The target is a DUF4352 domain-containing protein from Pseudomonadota. Its binding site spreads over several strands and their neighbouring loops, mixing hydrophobic patches with charged side chains. The starting binder is a 78-residue minibinder. All structures and changes in binding described here come from computation, and none has been measured.

Target sequence: MNSIRPAMAACALGAMLTLASVASPAWAQTANDASAAKPLATGLTETGSAEGQVVEAVRSGDILTLKIRFKPLVPNKTEMVYSQITQEDYENSFYVIAGNKKHLLLKDSNDKPLTNPKLMLRASKDAPIAGAWQGKFPAPPKDITEVSLTIPGVETFDAIKITDR

Starting binder: MSKKKRERILKKLEKLSEEDQEFVQSQIKDLDESSALLYLESYFYDPEEDNEDPLYEEGSEDRKFKSFEELVEFLKSQ

Co-folded model of the target and the binder:
Amino acid sequence: MNSIRPAMAACALGAMLTLASVASPAWAQTANDASAAKPLATGLTETGSAEGQVVEAVRSGDILTLKIRFKPLVPNKTEMVYSQITQEDYENSFYVIAGNKKHLLLKDSNDKPLTNPKLMLRASKDAPIAGAWQGKFPAPPKDITEVSLTIPGVETFDAIKITDR
Amino acid sequence: MSKKKRERILKKLEKLSEEDQEFVQSQIKDLDESSALLYLESYFYDPEEDNEDPLYEEGSEDRKFKSFEELVEFLKSQ
Repeated sequence: MNSIRPAMAACALGAMLTLASVASPAWAQTANDASAAKPLATGLTETGSAEGQVVEAVRSGDILTLKIRFKPLVPNKTEMVYSQITQEDYENSFYVIAGNKKHLLLKDSNDKPLTNPKLMLRASKDAPIAGAWQGKFPAPPKDITEVSLTIPGVETFDAIKITDR
Repeated sequence: MSKKKRERILKKLEKLSEEDQEFVQSQIKDLDESSALLYLESYFYDPEEDNEDPLYEEGSEDRKFKSFEELVEFLKSQ
């Protein structure tokens, strides 16, 4: 009753039952309700040296922007994930699946894909991450709320929840 | 890239250890200007900041940063 009494004054309306759901540490860790601090999805590099963590998936206008941070798992390791983007890589190794449709990276006016042209990771004891990646894709239709992402050298990221902006 | 974002990236770049600065420079030295800036934006991404849109504008920039000092001067001047 004491935990409800102080919250009753503040949560008399929409927060009345938040005590049952929010107070538990276990459900504070669920990815579906996580703040921007919890990753939307994760995937290991092929070597297992780092964990890619999707930290942003934003649909704005005709563009879907995805961003990844790589958490190092092996100290002091430097790893080349990909050194360039060949035409074959562009067509086969960088894509989003939205519903039953595959989307490739958008390109700029110089025919360059809108992503990191190379990705190398460096684990350093003084840095919280080993590197980052971002990419821009055609926005899926608004009724599509989740996507998967595949990039070279990393496990496919599944069930990435889109934020509309 | 906005002035505010460039200043933030510059501060983060300058706070890196010498070894990490050398790493970043090695990753961008052969990239044209637009690709190097895209790399820096991704490398220094911070989810706590309210600057989620890249302010990087596409252009036909063929120039490369010849040195770490040139990169620093570019970030200061832009």

Each round mutates the parent, meaning the best design so far. Mutated residues always belong to the binder, and the partners they touch to the target.

## Round 1

F23R and Q27D put charges on helix 2, where Phe23 packs against Met120, Leu121 and Arg122, and Gln27 against Met120. G59R changes a loop residue with no lasting contact. Predicted affinity is lower, and no reliable pose emerges. The patch around target Met120 may suit uncharged partners better.

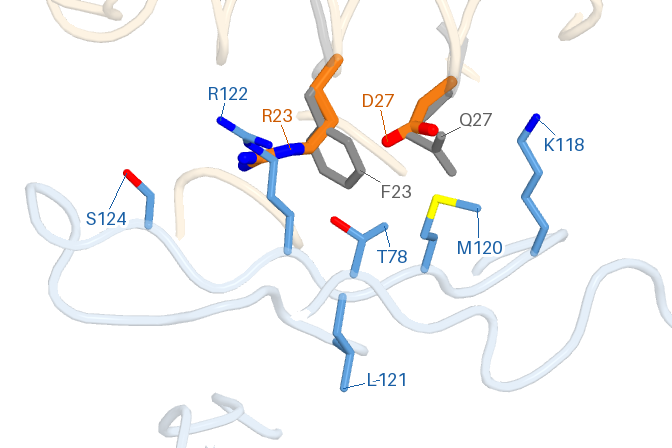
F23R and Q27D on the parent's pose near target Met120, Leu121 and Arg122, with old side chains gray, new ones orange and target residues blue. Here and below, any dashes link polar atoms that lie close in one sampled model; the text follows the consensus of the predictions, so the two can differ.

## Round 2

Y45W enlarges a loop residue resting on Val55 and Arg69, while D32Q and E41V remove acids with no steady partners. The set is predicted to destabilize the complex. The binder's placement becomes uncertain, so the contacts offer no explanation.

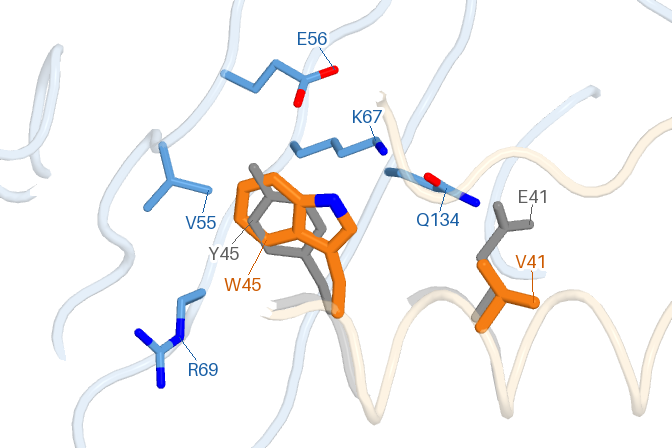
Y45W and E41V on the parent's pose, near target Val55, Lys67 and Arg69.

## Round 3

S2D, S34I and S42A replace three serines. Only Ser42, in helix 3, reaches the target, grazing Ala132, Trp133 and Gln134. Predicted affinity is much higher, and this becomes the parent.

Ala42 packs against Lys67, Ile34 brushes Lys136, and Asp2 makes no steady contact. Binder Leu38 also gains target Thr65. Alanine and isoleucine both favor helices more than serine does and offer nonpolar surface, which may help helix 3 settle against the strands, though no single mutation can be credited.

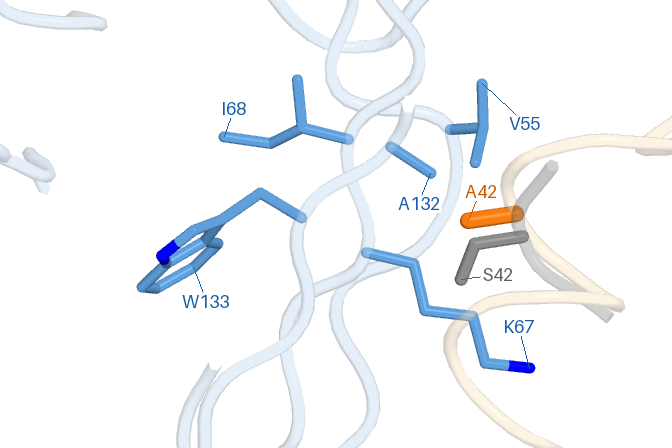
S42A, with the old binder on the new pose, near target Lys67, Ala132 and Trp133.

## Round 4

D20I removes a salt bridge to Arg122 and a hydrogen bond to Ser124. Q27I and Y43W replace residues that pack on Met120 and Ile129, respectively, and hydrogen-bond to their backbones. Together they are predicted to destabilize the complex severely, leaving no dependable pose. Disturbing so many polar contacts at once is a plausible cause.

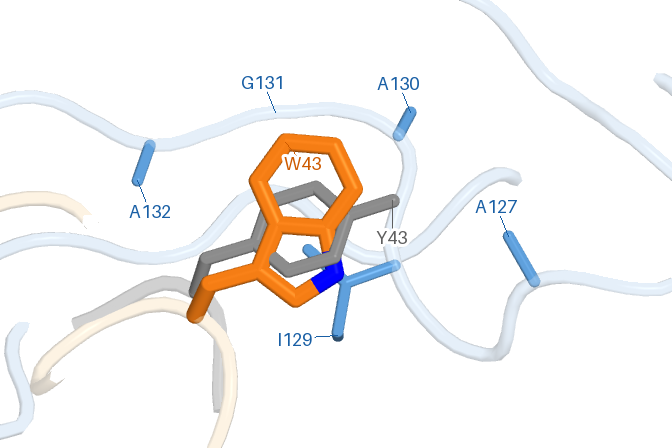
Y43W on the parent's pose, near target Ile129, Ala130 and Gly131.

## Round 5

F23Y adds a hydroxyl to the ring lying on Met120, Leu121 and Arg122, and E52D shortens a loop acid that just reaches Arg165. Predicted affinity falls sharply.

The binder docks differently. Tyr23 moves to Ser124, Ala127 and the Ile129 backbone, while Asp52 forms a salt bridge with Arg165 but approaches the like-charged Glu56. The loss may reflect this rearrangement more than either side chain.

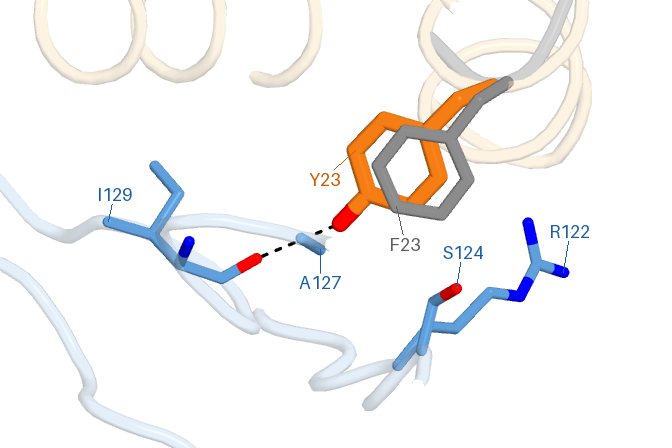
F23Y, with the old binder on the new pose, near target Ser124, Ala127 and Ile129.

## Round 6

F23Y returns, now with E19D, which shortens an acid paired with Arg122, and L31I, at a loop position touching Pro117. The combination is predicted to stabilize the complex and is carried forward.

After a shift in pose, Tyr23 packs on Met120, Arg122 and Gly131 and hydrogen-bonds to the backbones of Met120 and Ala130. Asp19 keeps the salt bridge and adds a backbone hydrogen bond to Arg122, and Ile31 stays on Pro117. Binder Ser26 and Lys29 gain backbone hydrogen bonds with target Lys118, although helix 3 loses its contacts with target Thr65 and Lys67. Tyrosine plausibly helps by adding polar anchoring to ring packing, but round 5 suggests that this depends on context.

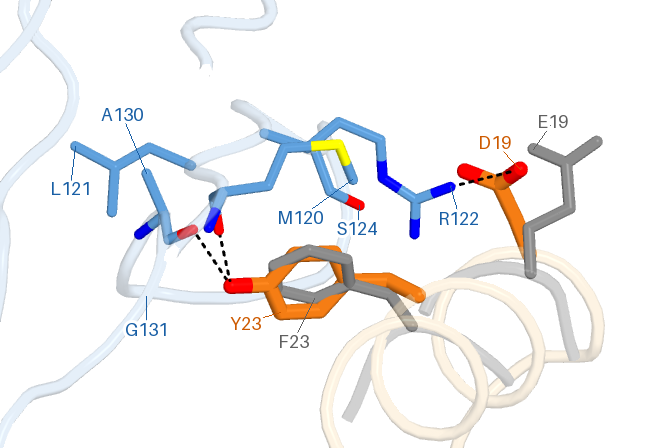
F23Y and E19D near target Met120, Arg122 and Ala130.

## Round 7

D20E lengthens the acid contacting Arg122 and Ser124. Y45F removes the hydroxyl from a residue that hydrogen-bonds to the Val55 backbone and packs on Val55, Glu56, Lys67 and Arg69. Predicted affinity is essentially unchanged, and the parent stays.

Phe45 keeps most of the packing. Glu20 turns to Asp126 and Ala127, while binder Asp19 takes over target Ser124. The ring at 45 may matter more than its hydroxyl.

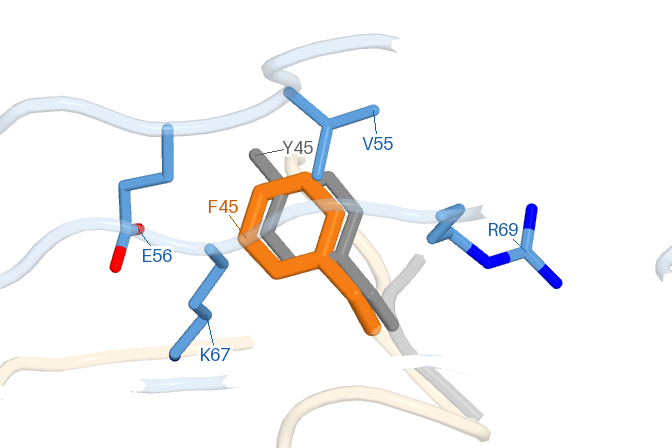
Y45F beside target Val55, Glu56, Lys67 and Arg69.

## Round 8

D20Y and D32H replace acids that form salt bridges with Arg122 and Lys112, though each also sits near a target aspartate. The predicted destabilization is large, with no trustworthy pose. Losing both bridges probably outweighs any relief from repulsion.

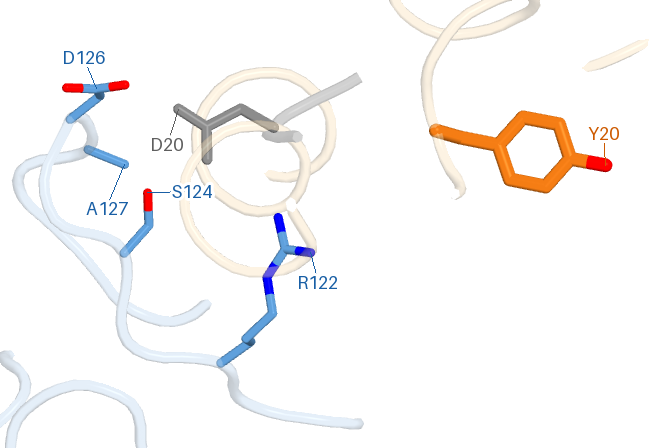
D20Y on the parent's pose, near target Arg122, Ser124 and Asp126.

## Round 9

D19E and D20S alter both acids paired with Arg122, and Y23W enlarges the ring bonded to the Met120 and Ala130 backbones. The variant has lower predicted affinity.

Both salt bridges disappear. Glu19 lies near the like-charged Asp126, whose backbone bonds to Ser20. Trp23 packs without tyrosine's hydrogen bonds, and binder Gln27 leaves target Met120. Packing alone seems unable to replace this polar network.

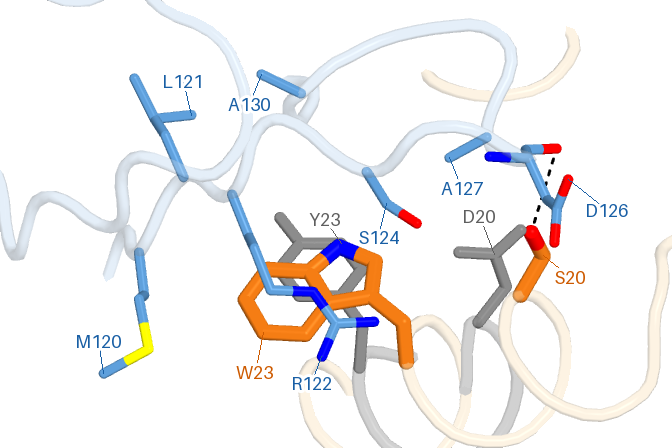
Y23W and D20S near target Met120, Arg122 and Asp126.

## Round 10

Y23K swaps the ring on Met120 and Arg122 for a flexible cation, and E52F puts a ring where glutamate rests on Arg165. Predicted affinity drops steeply, and the binder finds no convincing placement. Both changes plausibly make poorer electrostatic partners for these arginines.

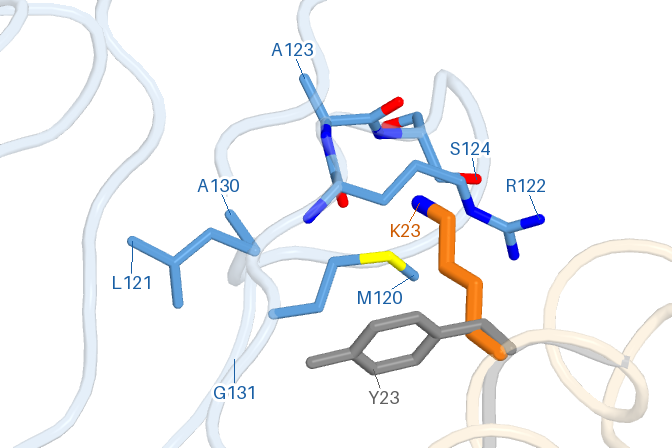
Y23K on the parent's pose, near target Met120, Leu121 and Arg122.

## Round 11

Y23W again replaces the tyrosine on Met120. Y39P changes a helix 3 residue skimming Asn116, Gly131 and Ala132, and D62E lengthens an acid paired with Lys112. These mutations are predicted to destabilize the complex greatly.

The pose shifts. Trp23 keeps only Arg122 and Gly131, Pro39 packs on Asn116, and Glu62 trades its salt bridge for a hydrogen bond to Asn110. Proline may also strain the helix.

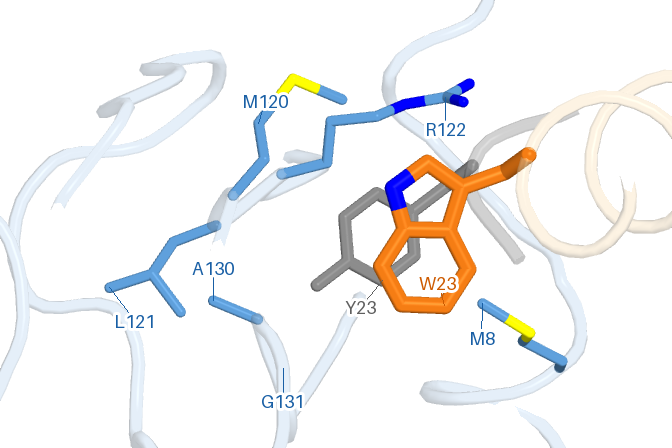
Y23W near target Met120, Arg122 and Gly131.

## Round 12

Y23F removes the hydroxyl near Met120 and Ala130, I34E charges a residue packed on Asp108, and L38F enlarges one against Leu114 and Gln134. Predicted affinity goes down.

In a shifted pose, Glu34 pairs with Lys67 and Lys136 but nears Glu56, and Phe38 moves to Val55, Lys67, Ile68 and Ala132. Phe23 loses its predecessor's hydrogen bonds, and the binder's backbone bonds with target Lys118 vanish. The new salt bridges apparently do not repay these losses.

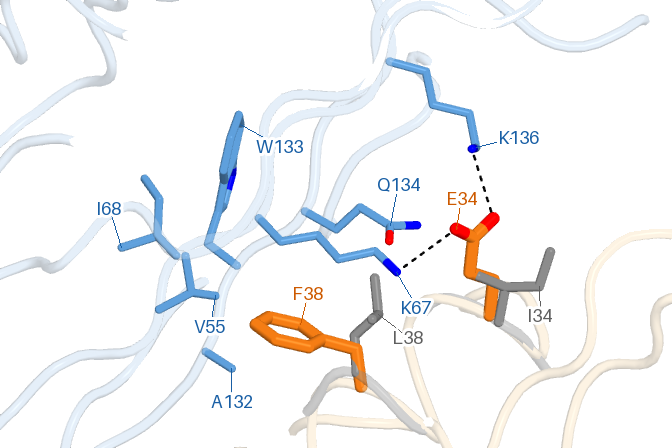
L38F and I34E, with the old binder on the new pose, near target Val55, Lys67 and Lys136.

## Round 13

Y39M replaces the ring grazing Asn116, Y43E the ring packed on Ile129, Gly131 and Ala132, and E52D the acid on Arg165. The result is a much lower predicted affinity.

The binder relocates, with Glu43 on target Trp27, Met39 on Pro128 and Ile129, and Asp52 brushing Pro117. Glutamate is probably a poor match for the nonpolar surface that Tyr43 covers.

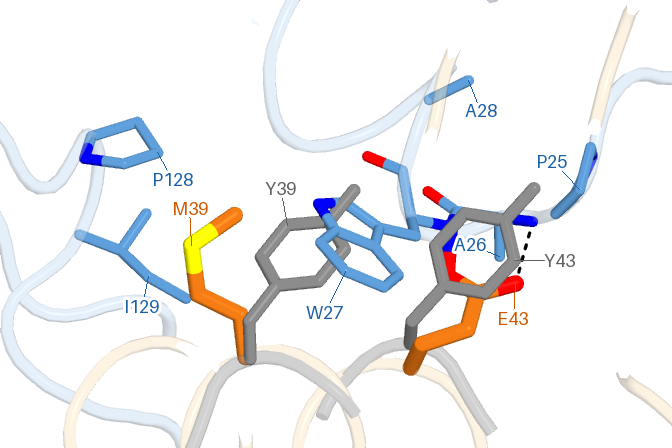
Y43E and Y39M, with the old binder on the new pose, near target Trp27, Pro128 and Ile129.

## Round 14

Y23R removes the ring on Met120, L38A trims the side chain against Leu114 and Gln134, and D62A deletes a salt bridge to Lys112. The complex is predicted to be strongly destabilized, and its pose is unresolved. Three separate footholds change, so any could be responsible.

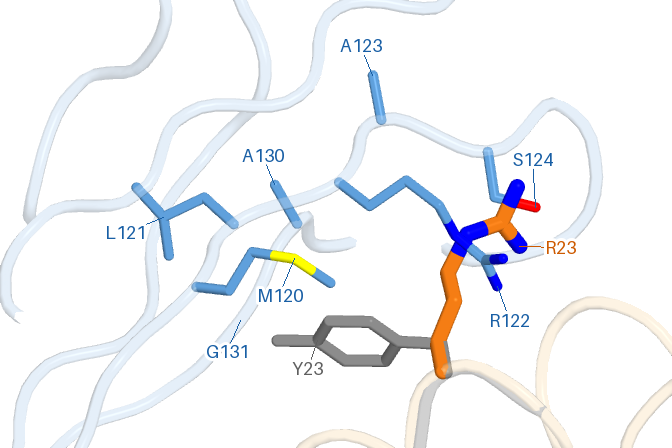
Y23R on the parent's pose, near target Met120, Arg122 and Ala130.

## Round 15

Y39H changes the light contact with Asn116, E41N shortens a hydrogen-bond partner of Gln134, and E52W replaces the acid on Arg165. Predicted affinity is far lower. Without a credible pose the cause is unclear, though removing two acids may matter on a site rich in lysine and arginine.

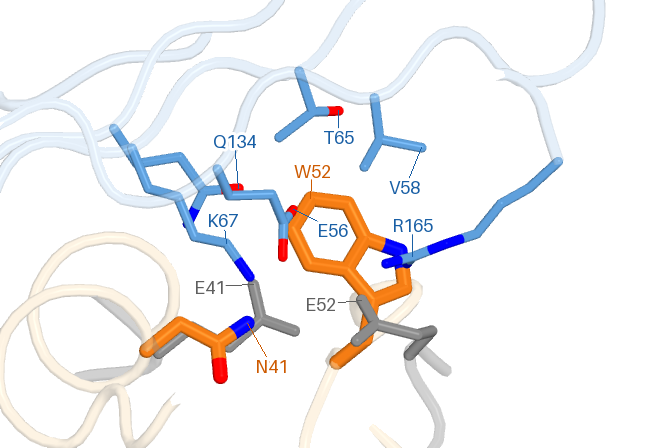
E52W and E41N on the parent's pose, near target Gln134 and Arg165.

## Round 16

D20T and E41Y replace the acids contacting Arg122 and Gln134, while Y39L changes the residue skimming Asn116. A large destabilization is predicted, again with no settled pose. Every variant with an uncharged residue at 20 has lost ground, hinting that the acid matters, though each carries other mutations.

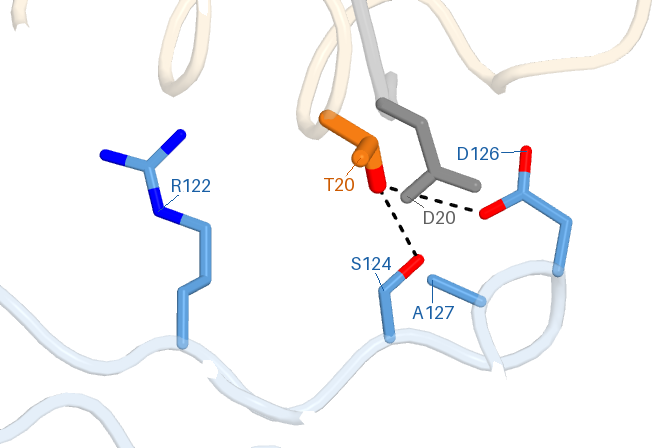
D20T near target Arg122, Ser124 and Asp126.

## Round 17

Y39A cuts back the ring that grazes Asn116, Gly131 and Ala132, and E52D shortens the acid resting on Arg165. Predicted affinity is higher, making this the new parent.

Asp52 adds a salt bridge to Arg165, and Ala39 only brushes Asn116. Binder Leu38 gains target Thr115 and binder Ala42 gains target Ala132 and Trp133, while binder Tyr23 loses target Gly131. The small alanine may let helix 3 sit closer. E52D also appears in two losing variants, both docked differently, so any benefit seems to depend on this pose.

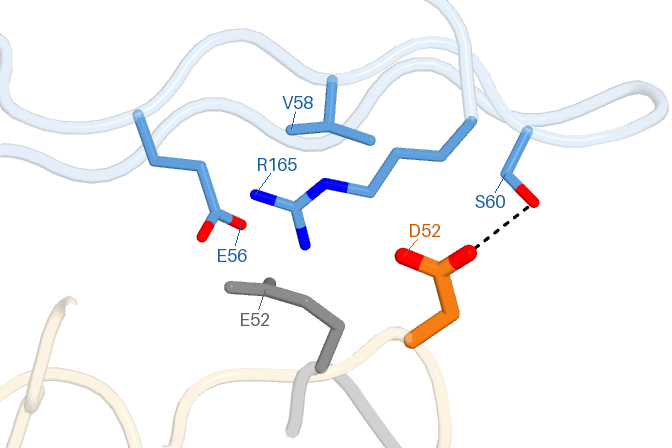
E52D near target Glu56, Val58 and Arg165.

## Round 18

I34E and E58R change two residues packed against Asp108, and E41R reverses the charge of Gln134's partner. The trio is predicted to destabilize the complex heavily, and no pose is well supported. Glu34 could repel Asp108, and Arg41 may suit the basic surroundings poorly, but neither is tested alone.

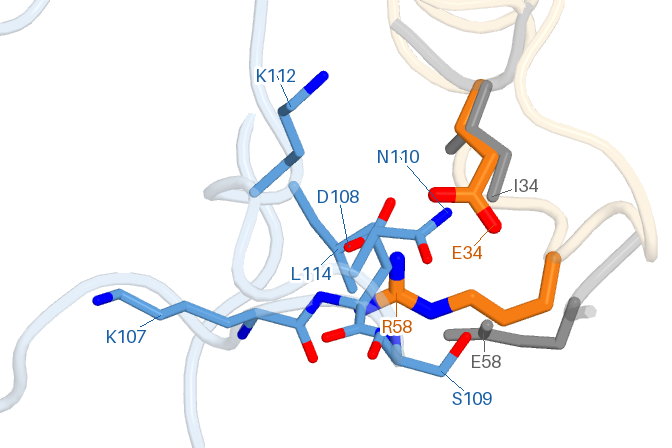
E58R and I34E on the parent's pose, near target Asp108 and Lys112.

## What the target wants

The best design comes from round 17 and carries S2D, E19D, F23Y, L31I, S34I, Y39A, S42A and E52D. Its predicted affinity is far above the start's, and its interface is modelled with confidence.

Final binder: MDKKKRERILKKLEKLSEDDQEYVQSQIKDIDEISALLALEAYFYDPEEDNDDPLYEEGSEDRKFKSFEELVEFLKSQ

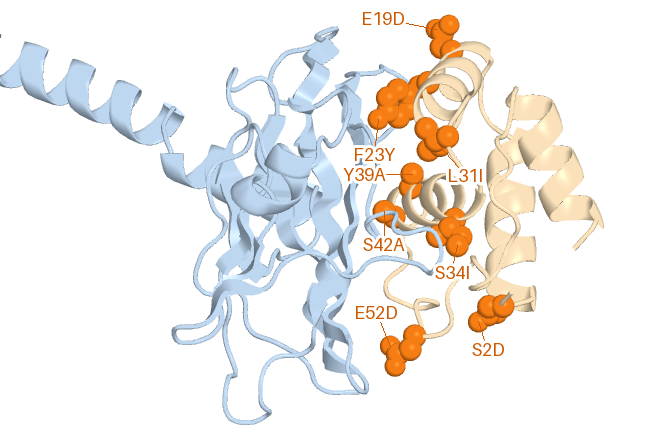
The final complex, with the target pale blue, the binder pale orange and side chains that differ from the start as orange spheres.

Since mutations always come in groups, these preferences are inferences. On binder helix 2, the predictions favor Tyr23 and Gln27, which both pack on target Met120 and hydrogen-bond to its backbone, with acids at 19 and 20 near target Arg122 and Ser124.

Along helix 3, they favor nonpolar Ile34 and Leu38, small residues at 39 and 42, and Tyr43 over target Ile129, Gly131 and Ala132. In the binder's loops, they favor an aliphatic residue at 31 on target Pro117, tyrosine or phenylalanine at 45 on target Val55, and aspartates at 32 and 62 for target Lys112 and at 52 for target Arg165.

The predictions argue against a cation or tryptophan at binder position 23, glutamate at 34 or 43, proline within helix 3, bulky rings at 52, and removing the acids at 20 and 41. They favor modest changes that keep both helices seated over new contacts gained by docking elsewhere.